The target is the sulfurtransferase TusB from Pseudomonadota.

Target sequence: MILHTVNKSPSTSNTLQECLYSASSGDSVLFIEDGVYGATSAFKERLRDDLSYFVLQNDAAARGLSACLLTGQCQPVDYSGFVELTEQADSVCSWF

Starting nanobody, numbered sequentially along the chain: EVQLLESGGGEVQPGGSLRLSCAASGFTVGDAMMSWYRQAPGKQREWVSTIYRSGGTLYAESVKGRFTISRDNAKNTLYLQMSSLRAEDTAVYYCARLLGSYGSSSSDGGFVWGQGTLVTVKP

The predicted pose of the binder on its target:
């Protein structure tokens, strides 16, 4: 399993789209920084059903997005959860 | 094969308490990130709490101070202790193992899910 990190908003960059095009079934995507906008209902139609999605809670809260998150599709994690995801992944692919 | 079986749901009065259990098979519960989710009628499934492999925990704001996630590795069981229950806590509660295998019969979005247990908080 590869952990993909995405740090750009899908409204200002195609970084999420590039990640989703390249990811293999069973990979994980972690939304960080401005990428947390990808974990909102505005972009739920872009997400693949065969990937696992996570969102860094602190970055979402910093942008006022905590109430807008797709908690049924994207699991909130804190920094300890980020470390856990990194440890479980075979490798990490950063998209910026 | 990875399976999760929830139990412990039922009817309870406001302010009451319940403990939900999730019996795991096919893996050791202490070796995985484990979560509780819930789905109220007509609403989308929402995240409730997570326990990390390290034992660290995270809670949704709506349940902080009222719910406690825990596990018993000897029984291979995840728990959710719920207290000070409110009408808005009425839902089907699901346990989940994160980062489940693609193509698993119980997986949805890459997670492994249980079948759920109903909690009803009646006025």
């Amino acid at each position: 399993m590869i952990l993909h990190t995405v740090n750009k908003s899908p409204s200002t960059s195609n970084t999420l789209q590039e990640c989703l095009y390249s990811a293999s079934s069973g990979d994980s995507v972690l939304f960080i920084e401005d990428g947390v906008y990808g974990a909102t209902s505005a972009f739920k139609e872009r997400l693949r059903d065969d990937l696992s999605y996570f969102v860094l809670q602190n970055d979402a809260a910093a942008r006022g997005l905590s109430a807008c998150l797709l908690t049924g599709q994207c699991q909130p994690v804190d920094y300890s959860g980020f470390v856990e995801l990194t440890e479980q992944a075979d490798s990490v692919c950063s998209w910026f | 094969e990875v399976q999760l079986l929830e139990s412990g749901g039922g009817e309870v009065q406001p302010g009451g308490s319940l403990r939900l259990s999730c019996a795991a098979s096919g893996f050791t519960v202490g070796d995985a990130m484990m979560s509780w989710y819930r789905q109220a009628p007509g609403k989308q499934r929402e995240w409730v709490s997570t326990i990390y492999r390290s034992g660290g925990t995270l809670y949704a704001e709506s349940v902080k101070g009222r719910f406690t996630i825990s596990r018993d590795n000897a029984k291979n069981t995840l728990y959710l202790q719920m207290s000070s229950l409110r009408a808005e806590d009425t839902a089907v509660y699901y346990c989940a193992r994160l980062l489940g295998s693609y193509g698993s019969s119980s997986s949805d979005g890459g997670f492994v899910w249980g079948q759920g247990t109903l909690v009803t908080v009646k006025p």

All structures and binding changes here are computed predictions, not measurements.

## Candidate 1: Y52R and Y102K

Q: The binder's Tyr52, in CDR2, hydrogen-bonds to the side chain and backbone of target Asp78 and packs against Asp78, Ser80, Gly81 and Glu84. Tyr102, in CDR3, makes no consistent contact. What happens with Y52R and Y102K?

A: The candidate ranks far worse, with no reliably predicted binding position. Losing the well-connected Tyr52 is the likelier cause, although the pair cannot prove it. The starting design remains the parent sequence.

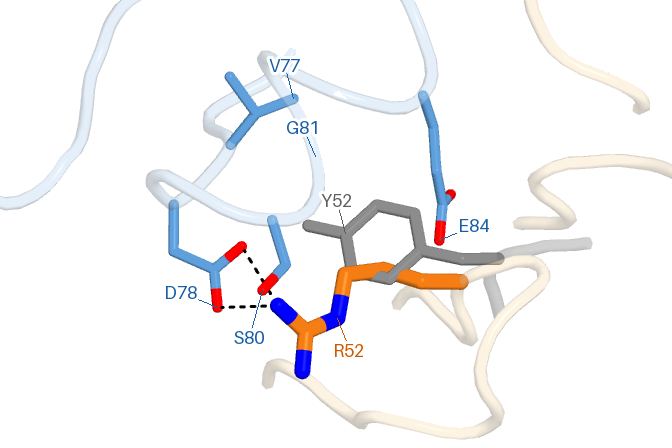
Y52R near target Asp78, Ser80, Gly81 and Glu84, with the old side chain gray, the new one orange and target residues blue. Here and below, any dashes link polar atoms that lie close in one sampled model; some don't hold up in repeat predictions, and the text doesn't count them.

## Candidate 2: L58E

Q: Leu58, in CDR2, rests against target Gln57, Val77 and Asp78. How does L58E fare?

A: It ranks worse. Glu58 hydrogen-bonds to the backbone of target Asp78 but brings two negative charges together, and their repulsion probably outweighs the bond. The binder's Tyr52 also loses contact with target Ser80.

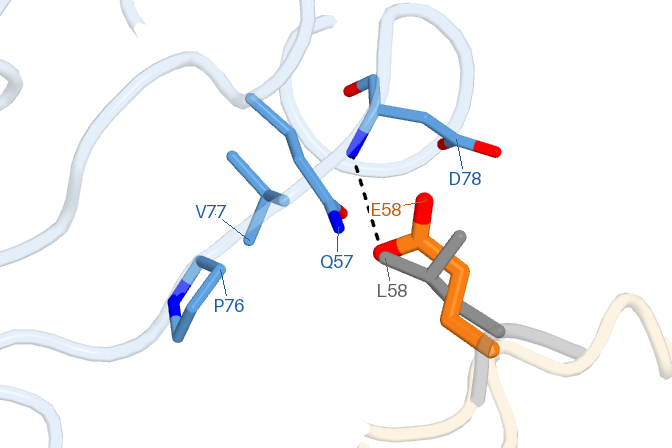
L58E beside target Gln57, Val77 and Asp78.

## Candidate 3: L58V

Q: What if L58V puts a shorter hydrophobic side chain where leucine meets target Gln57, Val77 and Asp78?

A: This also ranks worse. Val58 only grazes target Gln57 and Asp78, suggesting that a nonpolar side chain needs leucine's reach to pack here.

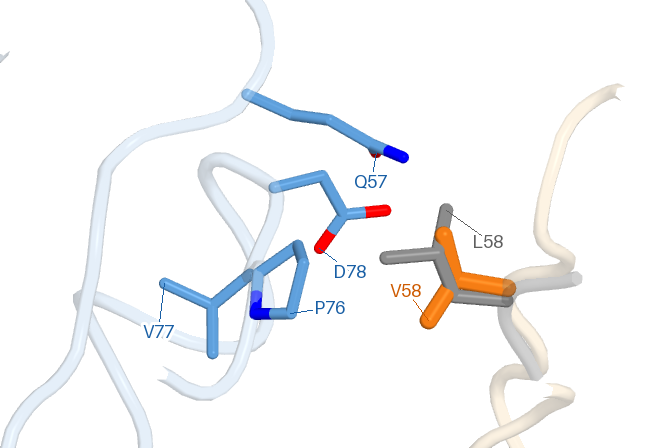
L58V with target Gln57, Val77 and Asp78.

## Candidate 4: L58Q and Y102S

Q: L58Q offers a neutral amide to the same target patch, while Y102S shrinks a binder residue with no lasting contact. Where does the pair land?

A: It ranks worse than the parent sequence. Gln58 hydrogen-bonds to target Gln57 and the Asp78 backbone and touches Val77, while the binder's Met33 loses contact with target Glu84. The new bonds may not repay the cost of taking an amide out of water, but Y102S could also contribute.

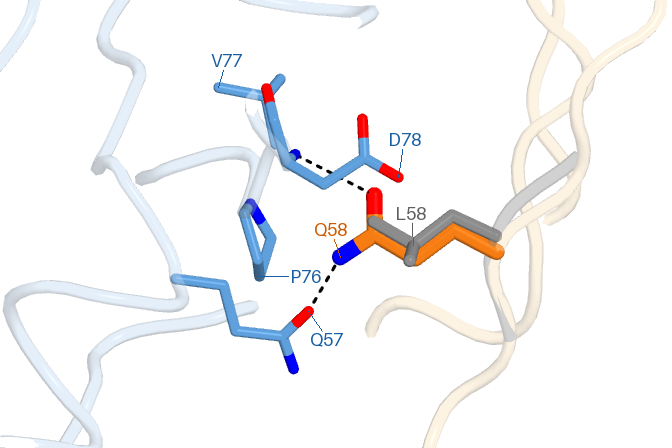
L58Q facing target Gln57, Val77 and Asp78.

## Candidate 5: L99R

Q: Leu99, in CDR3, lies against target Met1, Phe54 and Gln88. What does L99R do?

A: The candidate ranks better and becomes the parent sequence. Arg99 has no stable partner on the target, so the contacts do not explain the gain.

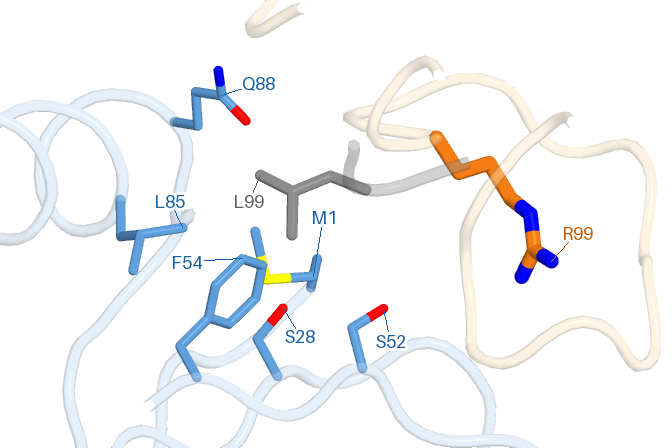
L99R near target Met1, Phe54 and Gln88.

## Candidate 6: G109T

Q: The backbone of Gly109, in CDR3, hydrogen-bonds to target Ser52. What follows when G109T adds a side chain?

A: The design ranks worse. Thr109 settles against target Gly26 and Asp50, but the hydrogen bond is gone. A branched residue may restrict the loop shapes that glycine allows.

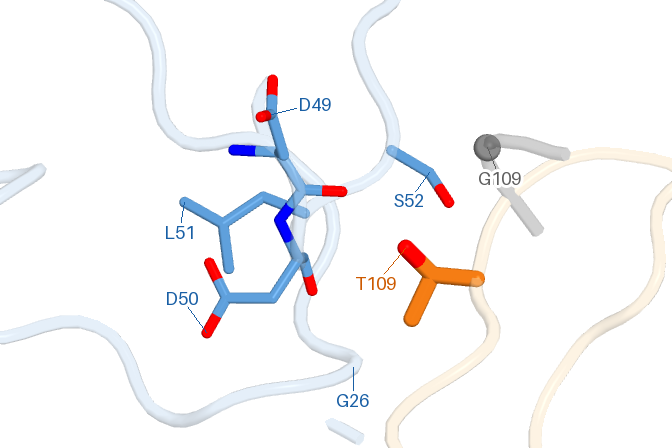
G109T near target Gly26, Asp50 and Ser52, with the old binder overlaid on the new pose.

## Candidate 7: T50N and G109F

Q: The binder's Thr50 hydrogen-bonds to target Gln75, and its Gly109 to target Ser52. How do T50N and G109F compare with the parent sequence?

A: Together they rank worse. Asn50 keeps the bond to target Gln75 and adds one to the Pro76 backbone, while Phe109 meets target Ser25 and Asp50. However, the binder's Met33 loses its packing with target Glu84 and Leu85, as does its Trp47 with target Gln75. These losses may outweigh the gains, whichever substitution causes them.

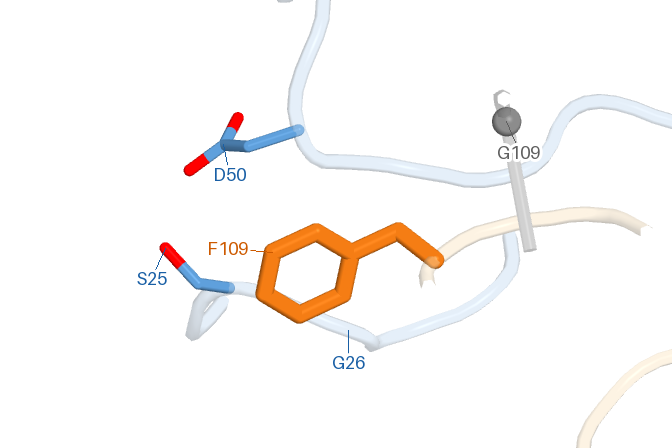
G109F near target Ser25, Gly26 and Asp50, with the old binder overlaid on the new pose.

## Candidate 8: R53L and S107G

Q: Arg53, in CDR2, forms salt bridges with target Glu84 and Glu87, packs against Glu84 and Gln88, and bonds to Glu84 through its backbone. The binder's Ser107 just brushes target Asp49. What comes of R53L with S107G?

A: The pair ranks worse. Leu53 retains the backbone bond and packing with target Glu84, and Gly107 stays marginal. Losing the salt bridges is a plausible cause, despite new backbone bonds elsewhere, though R53L is not tested alone.

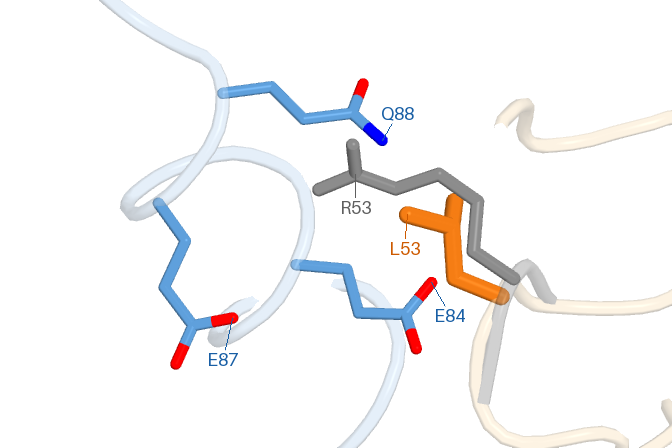
R53L beside target Glu84, Glu87 and Gln88.

## Candidate 9: Y52K

Q: The binder's Tyr52 sits between two acidic target residues, Asp78 and Glu84. How does a positive charge fare there, with Y52K alone?

A: It ranks far worse, and no dependable binding position emerges. Charge apparently cannot replace a flat ring lying along the target helix and a hydroxyl placed for hydrogen bonding.

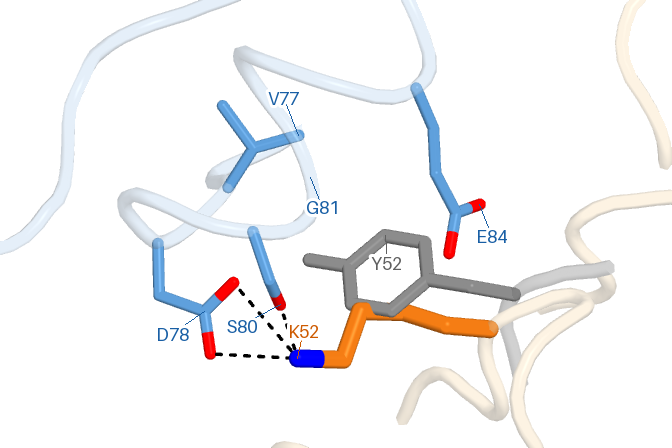
Y52K among target Asp78, Ser80, Gly81 and Glu84.

## Candidate 10: L58N and G109R

Q: The binder's Leu58 covers target Gln57, Val77 and Asp78, and its Gly109 bonds to target Ser52. What is the effect of L58N with G109R?

A: The candidate ranks about the same and is not carried forward. Asn58 hydrogen-bonds to target Gln57, while Arg109 bonds to target Ser25 and leans on Asp50. These contacts may offset packing lost at position 58 and elsewhere, but the separate effects are unknown.

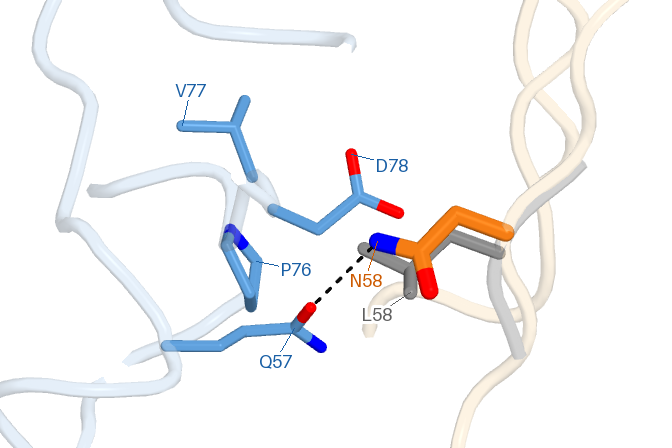
L58N next to target Gln57, Val77 and Asp78.

## Candidate 11: G110S

Q: Gly110, in CDR3, lightly touches target Leu51 and Ser52. What does G110S change?

A: The result ranks worse. Ser110 only skims target Ser52, while the binder's Leu98 loses packing with target Phe54 and its Phe111 with target Gln75. Glycine probably helps the loop position these neighbours.

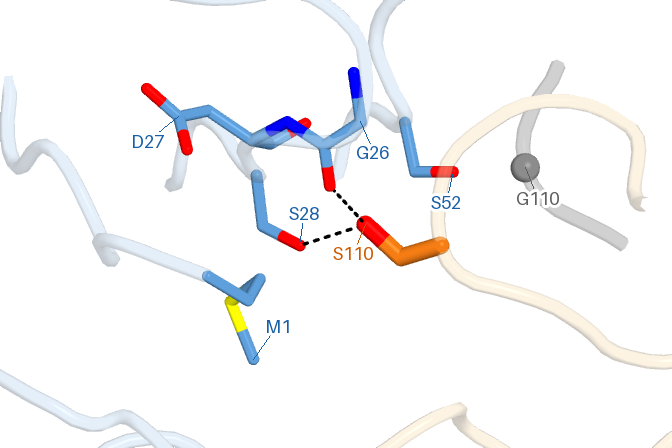
G110S near target Gly26, Ser28 and Ser52.

## Candidate 12: S35E and R53N

Q: Ser35, in CDR1, hydrogen-bonds to target Gln75, and the binder's Arg53 pairs with target Glu84 and Glu87. Where do S35E and R53N leave the design?

A: It ranks far worse and cannot be placed on the target with confidence. Glutamate may crowd the space around target Gln75, and asparagine cannot form salt bridges. Either or both could be responsible.

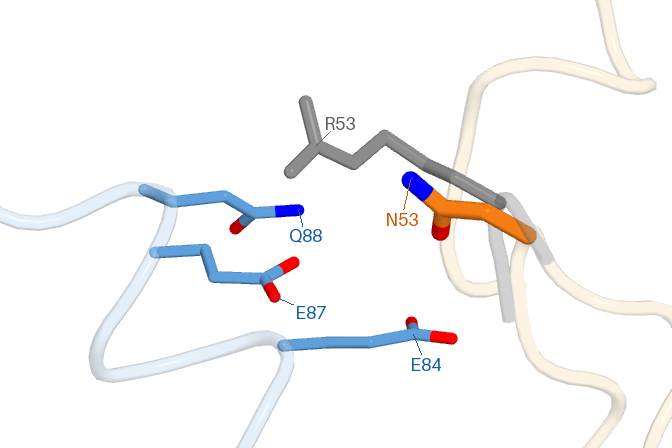
R53N with target Glu84, Glu87 and Gln88.

## Candidate 13: A32R and S106Y

Q: Ala32, in CDR1, scarcely reaches target Glu84, and Ser106, in CDR3, has no regular partner. What happens when A32R and S106Y enlarge both?

A: This candidate ranks better and takes over as the parent sequence. Tyr106 packs against target Ser25, Gly26 and Asp50, whereas Arg32 only brushes target Glu84 and Gln88. Target Glu84 gains a bond from the binder's Met33 backbone but loses its salt bridge with Arg53, and the binder's Phe111 leaves target Gln75. The added aromatic contact could explain the gain, though it is not isolated.

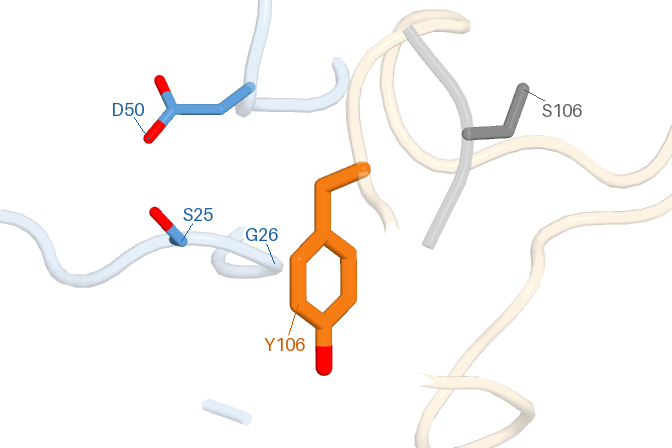
S106Y beside target Ser25, Gly26 and Asp50.

## Candidate 14: G30S

Q: Gly30, in CDR1, makes no sustained contact with the target. How does G30S compare?

A: It ranks about level, and the parent sequence stays. Ser30 also finds no partner, which may explain the tolerance despite some reshuffling of contacts around target Glu84.

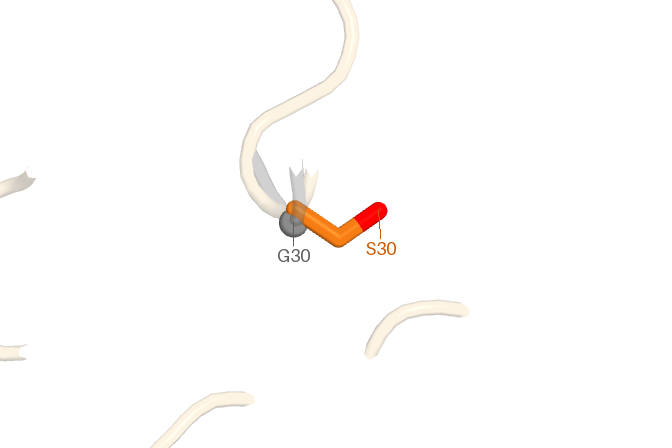
G30S, with no target residue close enough to draw.

## Candidate 15: R32G and R99L

Q: The binder's Arg32 grazes target Glu84 and Gln88, and its Arg99 has no settled contact. What results from R32G and R99L?

A: The pair ranks better, and both enter the parent sequence. Gly32 makes only slight contact with target Glu84, and the restored Leu99 does not regain its earlier packing. The contacts leave the gain unexplained. Since L99R ranks better in an earlier background, either the preference at position 99 depends on context or R32G outweighs its reversal.

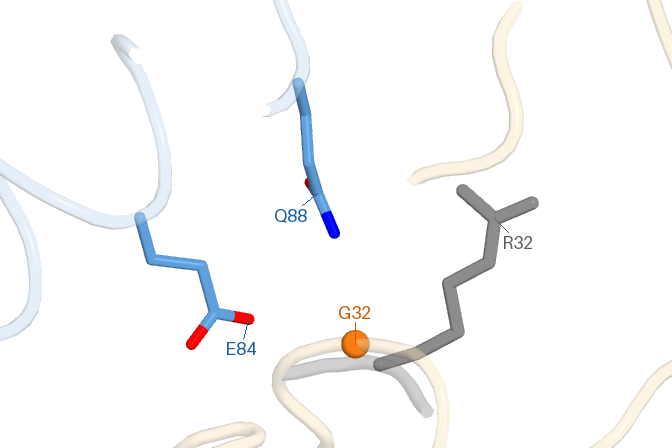
R32G near target Glu84 and Gln88.

## Candidate 16: Y52R

Q: The binder's Tyr52 still bonds to target Asp78 and lies against Ser80, Gly81 and Glu84. What does Y52R do alone in this background?

A: It ranks far worse, leaving no trustworthy model of the complex. As with lysine, a flexible, charged chain seems unable to reproduce the ring's fit.

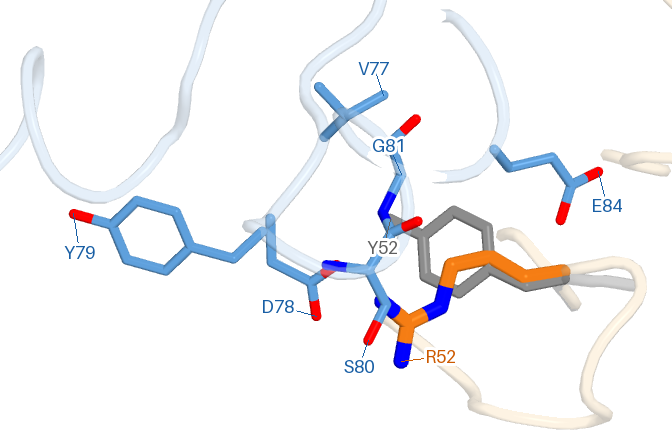
Y52R overlaid on the earlier design's pose, near target Asp78, Ser80, Gly81 and Glu84.

## Candidate 17: F111N

Q: Phe111, in CDR3, presses against target Ser52 and Phe54. How does F111N fare?

A: The substitution ranks worse. Asn111 hydrogen-bonds to target Ser52 and the binder's Leu98 and Leu99 pick up contacts, while its Tyr37 loses packing with target Gln75. The additions probably fall short of replacing the aromatic contact with target Phe54.

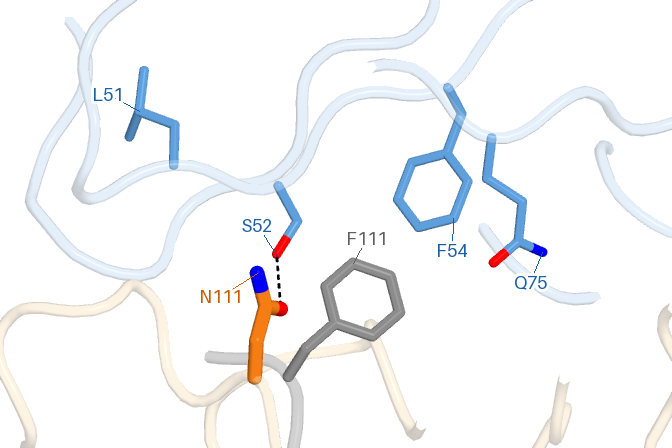
F111N beside target Ser52, Phe54 and Gln75.

## Candidate 18: S35R and Y52F

Q: The binder's Ser35 and Tyr52 hydrogen-bond to target Gln75 and Asp78, respectively. What happens when S35R and Y52F remove both hydroxyls?

A: The candidate ranks far worse, and the nanobody sits differently. Arg35 now bonds to target Ser52, and Phe52 lies against target Leu85 and Gln88. Arginine's bulk, the missing hydrogen bonds or both may drive the shift, so the value of tyrosine's hydroxyl alone remains unknown.

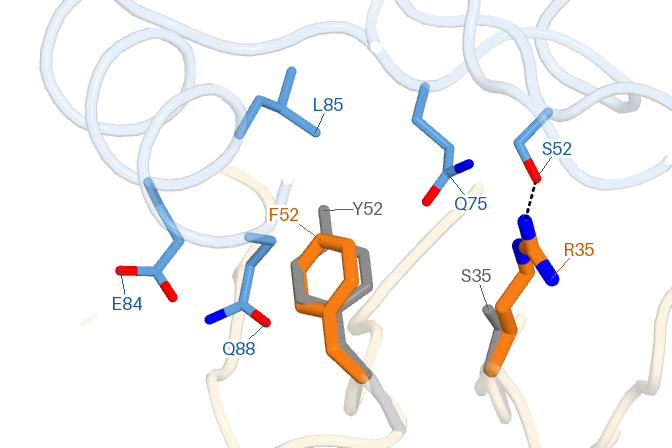
Y52F and S35R with target Ser52, Gln75, Leu85 and Gln88, the old binder overlaid on the new pose.

## Candidate 19: Y59F

Q: Tyr59, in CDR2, makes only glancing contact with target Gln57. What does removing its hydroxyl through Y59F do?

A: The ranking is essentially unchanged, and the parent sequence stands. Phe59 keeps the same faint contact, suggesting that this hydroxyl contributes little.

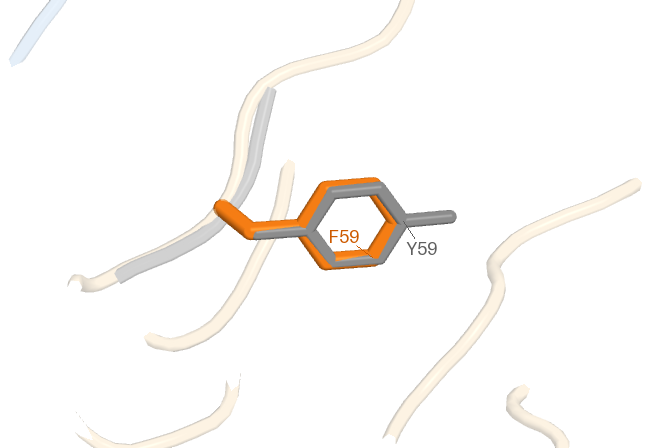
Y59F, with no target residue near enough to show.

## What the predictions favor

Candidate 15 is the best overall. It differs from the start by A32G and S106Y, ranks far better and has a confidently predicted interface.

Final sequence: EVQLLESGGGEVQPGGSLRLSCAASGFTVGDGMMSWYRQAPGKQREWVSTIYRSGGTLYAESVKGRFTISRDNAKNTLYLQMSSLRAEDTAVYYCARLLGSYGSSYSDGGFVWGQGTLVTVKP

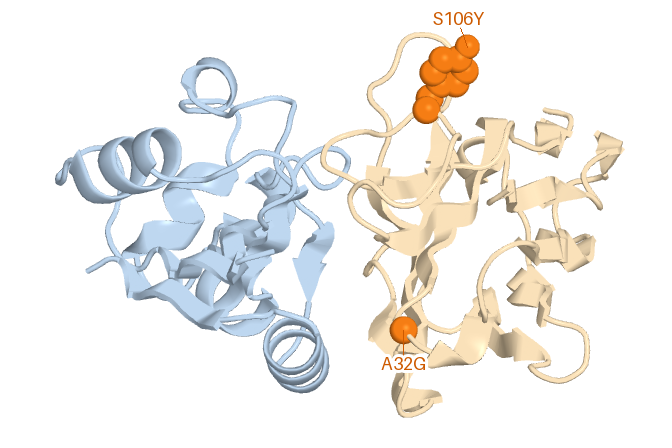
The whole final complex, with the target pale blue, the binder pale orange and side chains that differ from the start as orange spheres.

The predictions most clearly favor tyrosine at binder position 52, bonding to target Asp78 and lying along the adjacent helix. Target Gln75 takes hydrogen bonds from the binder's Ser35, Tyr37 and Thr50. The binder's Met33 covers target Glu84 and Leu85, while framework Arg45 and Trp47 hold the target loop at Thr71 and Gly72.

Around this core, the favored binder has leucine at 58 against target Val77, and Leu98 and an aromatic Phe111 against target Phe54. It keeps glycines at 109 and 110, probably for loop shape. Gly32, Arg53 and Tyr106 are also favored, though only on the evidence of paired substitutions.

The predictions argue against lysine or arginine at binder position 52, an acid or a shorter hydrophobic residue at 58 and, less certainly, large charged residues at 35. They generally do not reward a new hydrogen bond that comes at the expense of existing packing.